Designing a minibinder for a DUF4375 protein

The binder covers a mostly helical surface, with hydrophobic and charged side chains and adjoining loops, on a DUF4375 domain-containing protein from Sphingomonadaceae. All structures and outcomes here are model predictions, unverified by experiment.

Target: MLSGLLLLSIAVMPQEGRPTDGLLRIENLDCVSSNIPADKAQIYYDMTRDGRERDAFLAAGEATRPCQQAHQWTDLETRNAFRVALMDGWLLHENLIEKIRNLGDFMPFLDKFYTDNAAPDGRHLLEAAYRSGKVDRELTEAGYPEDPELRRLAHDYWEWRGTLRMIEDDFRNGILGR

Starting binder: MDRRSRGRSPFSIFFIARIKAYLEDNPDIDEEKIEEIREKVSENLPPEDRELVEEIIEEYLEENR

The two are predicted to dock like this:
Amino acid sequence: MLSGLLLLSIAVMPQEGRPTDGLLRIENLDCVSSNIPADKAQIYYDMTRDGRERDAFLAAGEATRPCQQAHQWTDLETRNAFRVALMDGWLLHENLIEKIRNLGDFMPFLDKFYTDNAAPDGRHLLEAAYRSGKVDRELTEAGYPEDPELRRLAHDYWEWRGTLRMIEDDFRNGILGR
Amino acid sequence: MDRRSRGRSPFSIFFIARIKAYLEDNPDIDEEKIEEIREKVSENLPPEDRELVEEIIEEYLEENR
């Protein structure tokens, strides 16, 4: 009798903060990723891993066109904004969403290390820091345990940040400096 | 860290995807620009990922000759 009346209020759940919240330097660059459901982002990322990024981009037209029109982006700018959504797909593929959300006090350390050691292109100096053992030394000196999972999480975080930086640079400057 | 069991890094994946898109959008590219691409690849990708880019460049050149 009374149970039928309780089915009418399905509240829209508040959207949790996106992993990129506060990290992107270019305004509205997350427009496309906001339009793409998580399962689609993972499919498009998988297509890109297989060398089919153009096919994924074309399939995402319903998500990309409103952003391109609203912000008057070029096709190149729109494709780089689409790549932000592909990074969300990568995070899902690697099960990193919750790990990044739960970094806590590790995040300021990771951010400072990235800022101090990243090349302008985002990755090159980090590879040298890995090969020289600098990463392992500085984590140990900062008091973080020698834990393979922690080291892997640090590495994945820096890969994520470096790839976002490359996407932002391409958005501003075009691929290969135009 | 060994990435072979996890697949290619996202940096490498997107670097490769951006090169492929550039070649697709620039069909009249000359040899000087191709060599510039090769230099960028060697500066930014580990050896195992460079081989995939060379395959992409070779495929592009075959399609446009």

Each mutant is compared with the working design, the best so far. Residues belong to the binder unless marked as the target's.

1. Problem: Loop residue Arg3 forms a salt bridge with target Glu127, and Asn44 in helix 2 grazes target Asp121 and Arg123. Is predicted binding preserved, improved or reduced following R3K/N44L? Solution: Reduced. Lys3 holds no steady contact and Leu44 only brushes target His124. The lost bridge may be the cost.

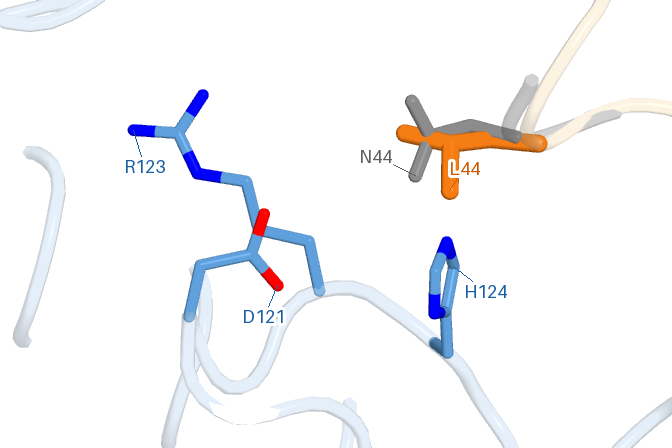
N44L beside target Asp121, Arg123 and His124, with the old side chain gray, the new orange and target residues blue. These views use one predicted model apiece and draw its polar contacts as dashes; the text counts only contacts that most of the models share.

2. Problem: In helix 1, Pro10 rests on target Met87, Trp90 and Glu159; Phe11 on target Arg123, Gly162 and Met166; and Ile13 on target Tyr45, Thr48 and Arg49. Lys20 grazes target Gly51. What is P10D/F11T/I13M/K20F likely to do to binding? Solution: Likely diminish it greatly. No reliable complex emerges, perhaps because polar side chains replace hydrophobic ones at 10 and 11.

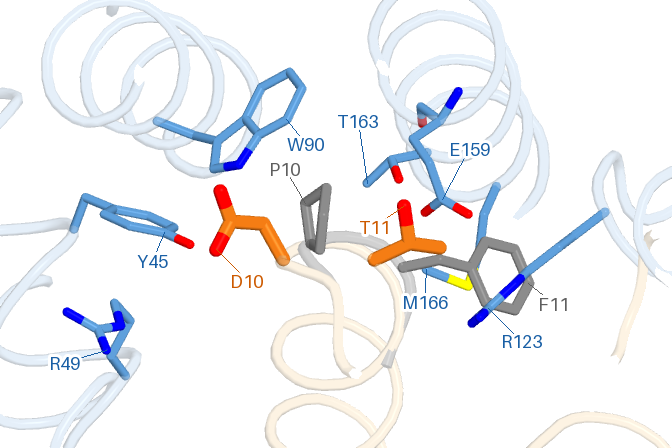
P10D/F11T on the earlier pose, near target Trp90, Glu159 and Met166.

3. Problem: Ser9 hydrogen-bonds to target Arg123, which Ser12 and Asn44 graze, and Ile37 meets target Leu176. If the working design acquires S9Q/S12D/I37Q/N44L, which way would binding move? Solution: Sharply downward, most likely. The binder cannot be placed with confidence, and no single cause stands out.

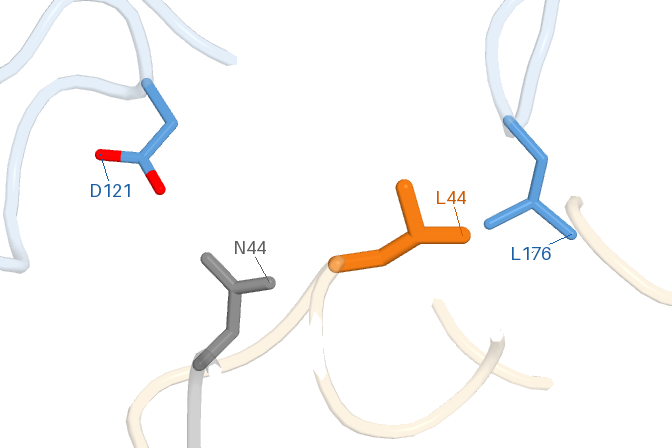
N44L on the earlier pose, with target Asp121 and Leu176.

4. Problem: In helix 2, Lys33 has no steady partner and Lys40 lies against target Leu176. Could K33L/K40R weaken the interaction? Solution: Unlikely; it is predicted to strengthen it, and becomes the working design. Arg40 keeps the contact, Leu33 reaches target Arg178, and Glu36 forms a salt bridge with that arginine. Removing a nearby positive charge may ease the approach.

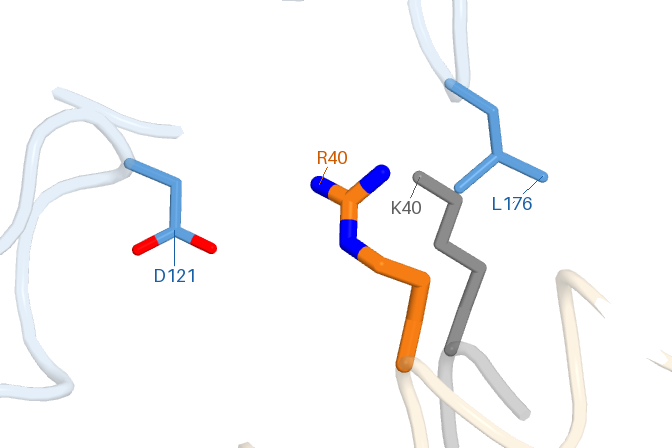
K40R beside target Asp121 and Leu176.

5. Problem: Met1 grazes target Arg152, Phe11 covers target Arg123, Gly162 and Met166, and Leu33 and Arg40 meet target Arg178 and Leu176, respectively. Rate M1Y/F11T/L33W/R40W as positive, negative or null for affinity. Solution: Strongly negative, most likely. The placement becomes uncertain. Losing the Phe11 ring is one suspect, and crowding by tryptophans another.

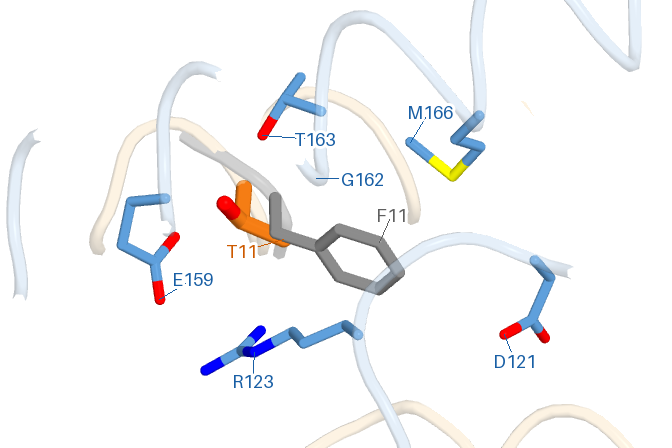
F11T on the earlier pose, near target Gly162, Thr163 and Met166.

6. Problem: Ile19 brushes target Ile175, and Leu33 leans on target Arg178. Does I19A/L33V preserve, improve or reduce predicted binding? Solution: It greatly reduces it. Val33 keeps its partner, Ala19 has none, and Phe14 leaves target Tyr45. These modest changes do not explain so large a drop.

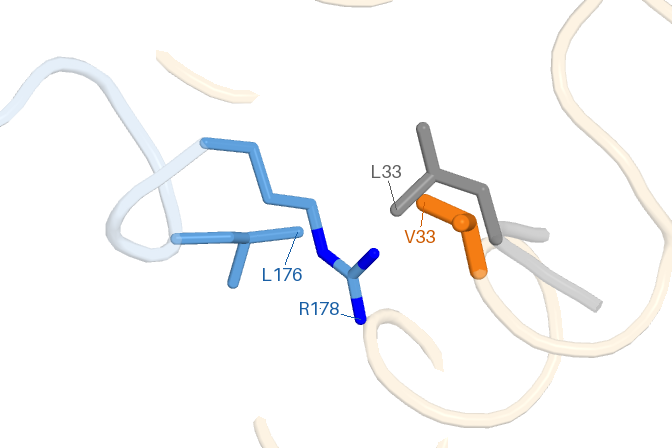
L33V beside target Leu176 and Arg178.

7. Problem: Loop residue Arg8 has no lasting contact, while Phe15 in helix 1 sits on target Met166. What is R8S/F15G likely to do to binding? Solution: Likely diminish it severely. No dependable pose remains. Glycine removes the aromatic contact and may also loosen the helix.

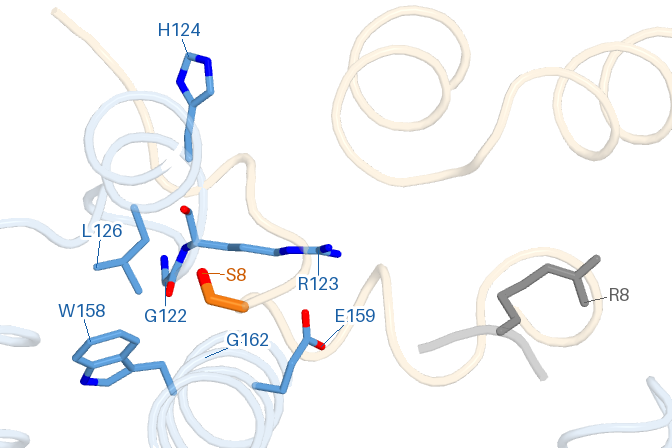
R8S on the earlier pose, near target Arg123, His124 and Glu159.

8. Problem: In the working design, Pro10 touches target Trp90, and Ile13 touches target Thr48 and Arg49. Which way would P10I/I13V move binding? Solution: Upward, most likely, and both substitutions carry forward. Ile10 spans target Tyr45, Met87, Trp90 and Glu159, while Val13 keeps target Arg49. Together they may seat the helix more snugly.

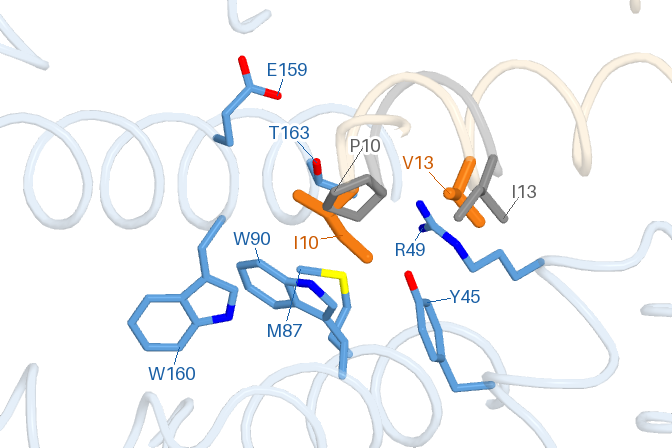
P10I/I13V among target Tyr45, Arg49, Met87 and Trp90.

9. Problem: Ile10 occupies the target's Trp90 patch, Glu24 grazes target Arg54 and Arg79, Ile37 meets target Leu176, and Pro47 has no steady partner. Could I10V/E24K/I37V/P47K weaken the interaction? Solution: Yes, it likely weakens it greatly. The binder adopts another pose, with Val10 against target Ser33, Ile36, Ala38 and Asp88. Smaller side chains, or lysine facing arginines, may disfavor the original one.

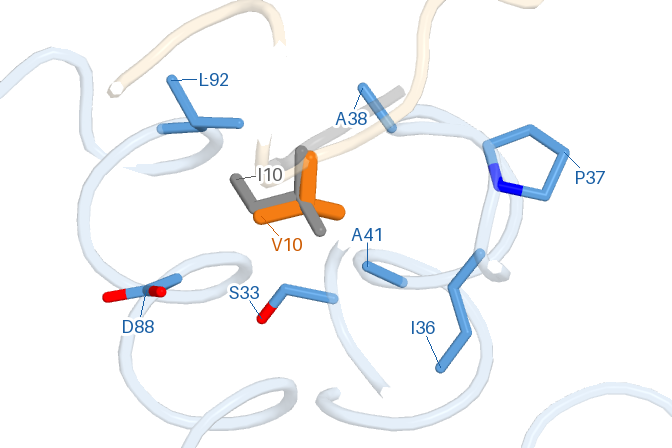
I10V near target Ser33, Ile36 and Asp88, with the old binder laid onto the new pose.

10. Problem: Asp2, Ser5 and Asn44 lack steady contacts, while Ile10 meets target Tyr45, Met87, Trp90 and Glu159. Rate D2L/S5A/I10P/N44E for affinity. Solution: Positive, most likely, giving a new working design. Pro10 keeps the same partners, and Leu2 and Ala5 find none. Glu44 lies against target Arg123 and His124 and hydrogen-bonds to the latter's backbone, while Asp30 pairs with target Arg178. Acids plausibly suit these basic loops, though no substitution is tested alone.

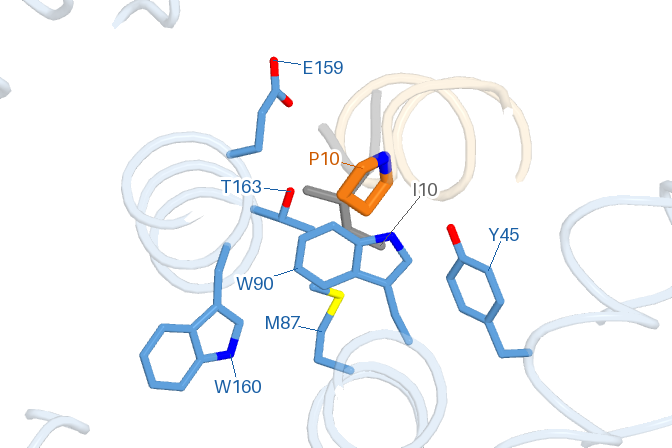
I10P among target Tyr45, Met87, Trp90 and Glu159.

11. Problem: Ser9 hydrogen-bonds to target Glu159, and Pro10 sits on target Trp90. Arg18 and Glu36 form salt bridges with target Asp170 and Arg178, respectively. Is predicted binding preserved, improved or reduced following S9N/P10H/R18Y/E36V? Solution: Greatly reduced. The model finds no convincing arrangement, possibly because neither replacement at 18 or 36 supplies the matching charge.

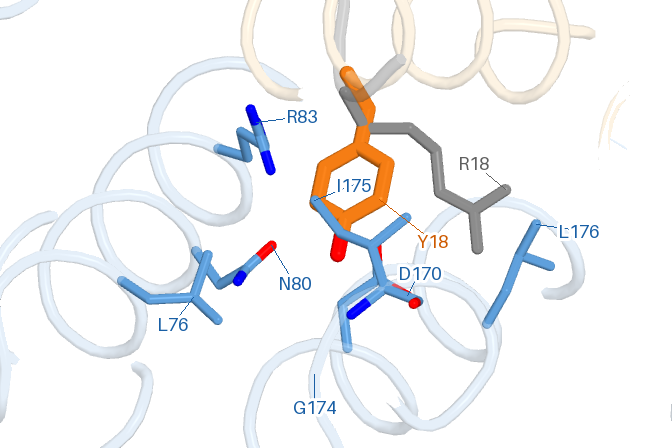
R18Y on the earlier pose, near target Arg83, Asp170 and Ile175.

12. Problem: Arg6 has no steady partner, Phe15 covers target Met166, Glu24 pairs with target Arg54, and Glu48 grazes target Arg131. What is R6Y/F15W/E24M/E48A likely to do to binding? Solution: Likely diminish it sharply. The complex is no longer well defined. Tryptophan may fit poorly, and methionine cannot keep the salt bridge.

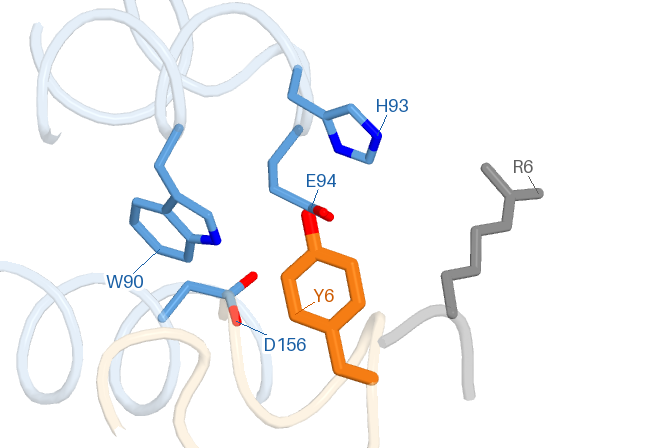
R6Y on the earlier pose, near target Trp90, His93 and Asp156.

13. Problem: Arg8 now hydrogen-bonds to the backbone of target Arg49. Arg18 lies along target Met166 and Ile175 and pairs with target Asp170. Which way would R8Y/R18I move binding? Solution: Downward, most likely. Tyr8 holds no contact, and Ile18 touches target Arg83, Asp170 and Ile175 without a salt bridge. Packing apparently cannot replace the polar links.

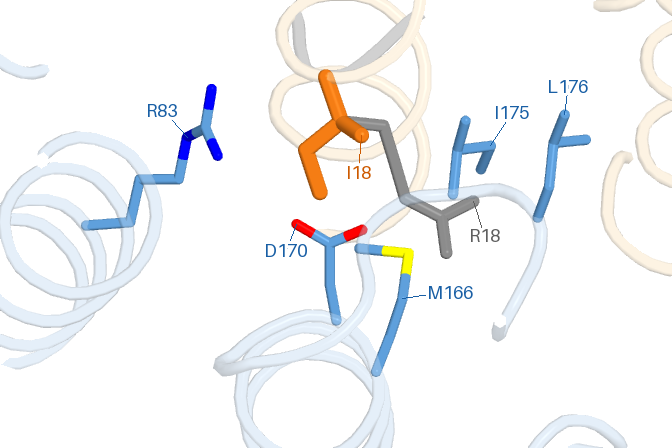
R18I among target Arg83, Asp170 and Ile175.

14. Problem: Met1 has no steady contact, Pro10 occupies the target's Trp90 patch, Arg18 pairs with target Asp170, and Pro46 grazes target Glu127 and Arg131. Could M1L/P10M/R18F/P46W weaken the interaction? Solution: Yes, likely by a wide margin. Trp46 packs against both neighbors and Phe18 meets target Arg83, Met166 and Ile167, but Met10 loses target Tyr45 and Met87. Arg40 takes over the bridge to target Asp170, apparently without compensating.

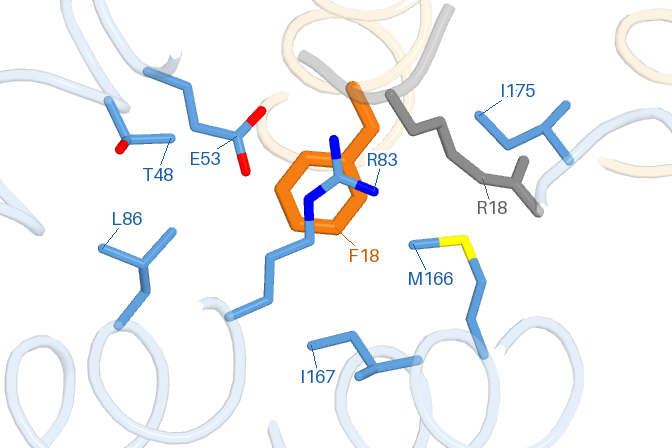
R18F among target Arg83, Met166 and Ile167.

15. Problem: Phe11 lies on target His124, Gly162 and Met166, its backbone hydrogen-bonded to target Thr163. Leu33 meets target Leu176 and Arg178. Rate F11I/L33A for affinity. Solution: Strongly negative, most likely. Ile11 touches only target Leu126, Ala33 scarcely reaches its partners, and Asp30 loses its bridge to target Arg178. Both replacements seem too small.

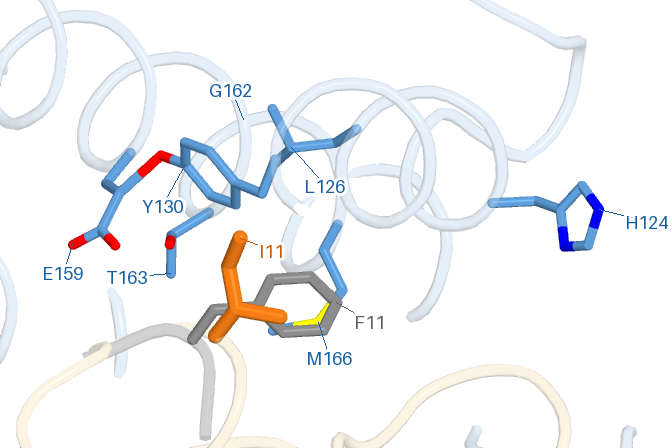
F11I near target His124, Leu126 and Met166.

16. Problem: Arg18 forms a salt bridge with target Asp170, and Glu43 in helix 2 with target Arg123. Does R18N/E43W preserve, improve or reduce predicted binding? Solution: It greatly reduces it. Asn18 hydrogen-bonds to target Arg83 instead, and Trp43 finds no partner. Losing charge pairs on both helices is a plausible cause.

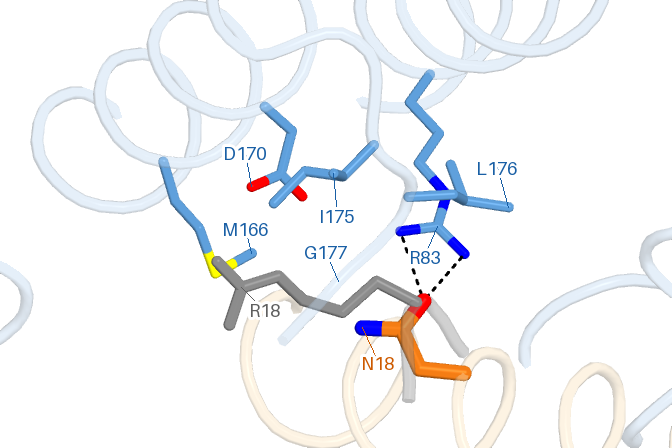
R18N near target Arg83, Met166 and Asp170.

17. Problem: Glu39 and Glu43 both form salt bridges with target Arg123. What is E39V/E43S likely to do to binding? Solution: Likely diminish it. Neither new residue holds a contact, and Tyr22 and Asp30 release target Arg178. The acids probably help secure helix 2.

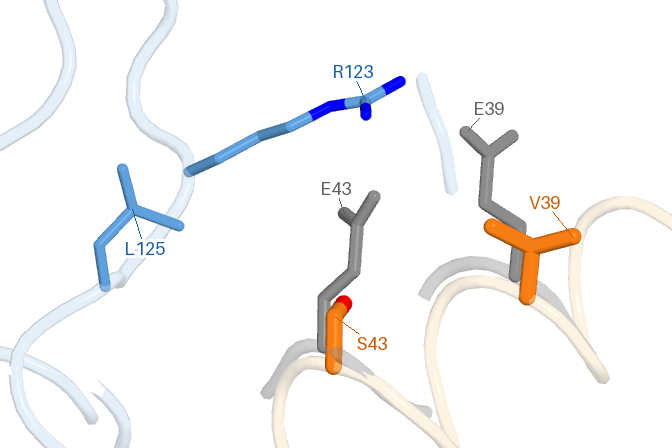
E39V/E43S beside target Arg123 and Leu125.

The best design is mutant 10, carrying D2L/S5A/I13V/K33L/K40R/N44E. It is predicted to bind far better than the start, with a confidently modelled interface.

Final binder: MLRRARGRSPFSVFFIARIKAYLEDNPDIDEELIEEIRERVSEELPPEDRELVEEIIEEYLEENR

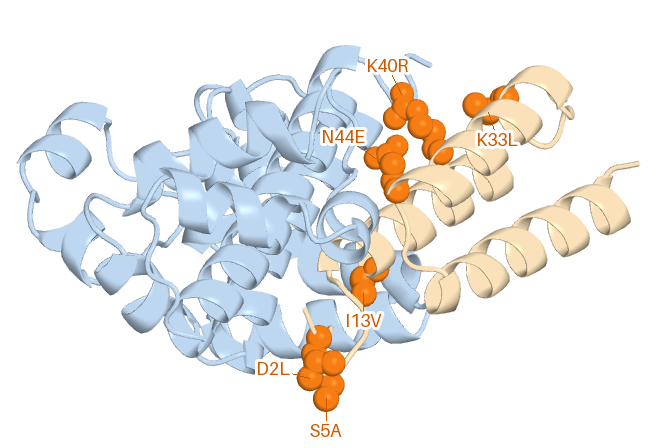
The final complex, target pale blue and binder pale orange, with side chains that differ from the start as orange spheres.

The predictions favor a hydrophobic face on helix 1: proline or isoleucine at 10 against target Met87 and Trp90, valine at 13 beside target Arg49, and phenylalanines at 11 and 15 on target Met166. Phe14, never substituted, spans target Tyr45, Leu86 and Met87. Position 18 favors arginine, which combines packing with a salt bridge to target Asp170.

Around this core, they favor leucine at 33 against target Leu176 and Arg178, arginine at 40 on target Leu176, and acids facing the target's arginines: 24 for Arg54, 30 and 36 for Arg178, and 39, 43 and 44 for Arg123. They disfavor replacing Phe11, Phe15 or Arg18, shrinking Leu33 and removing those acids, although every mutant combines substitutions, so individual contributions remain inferred.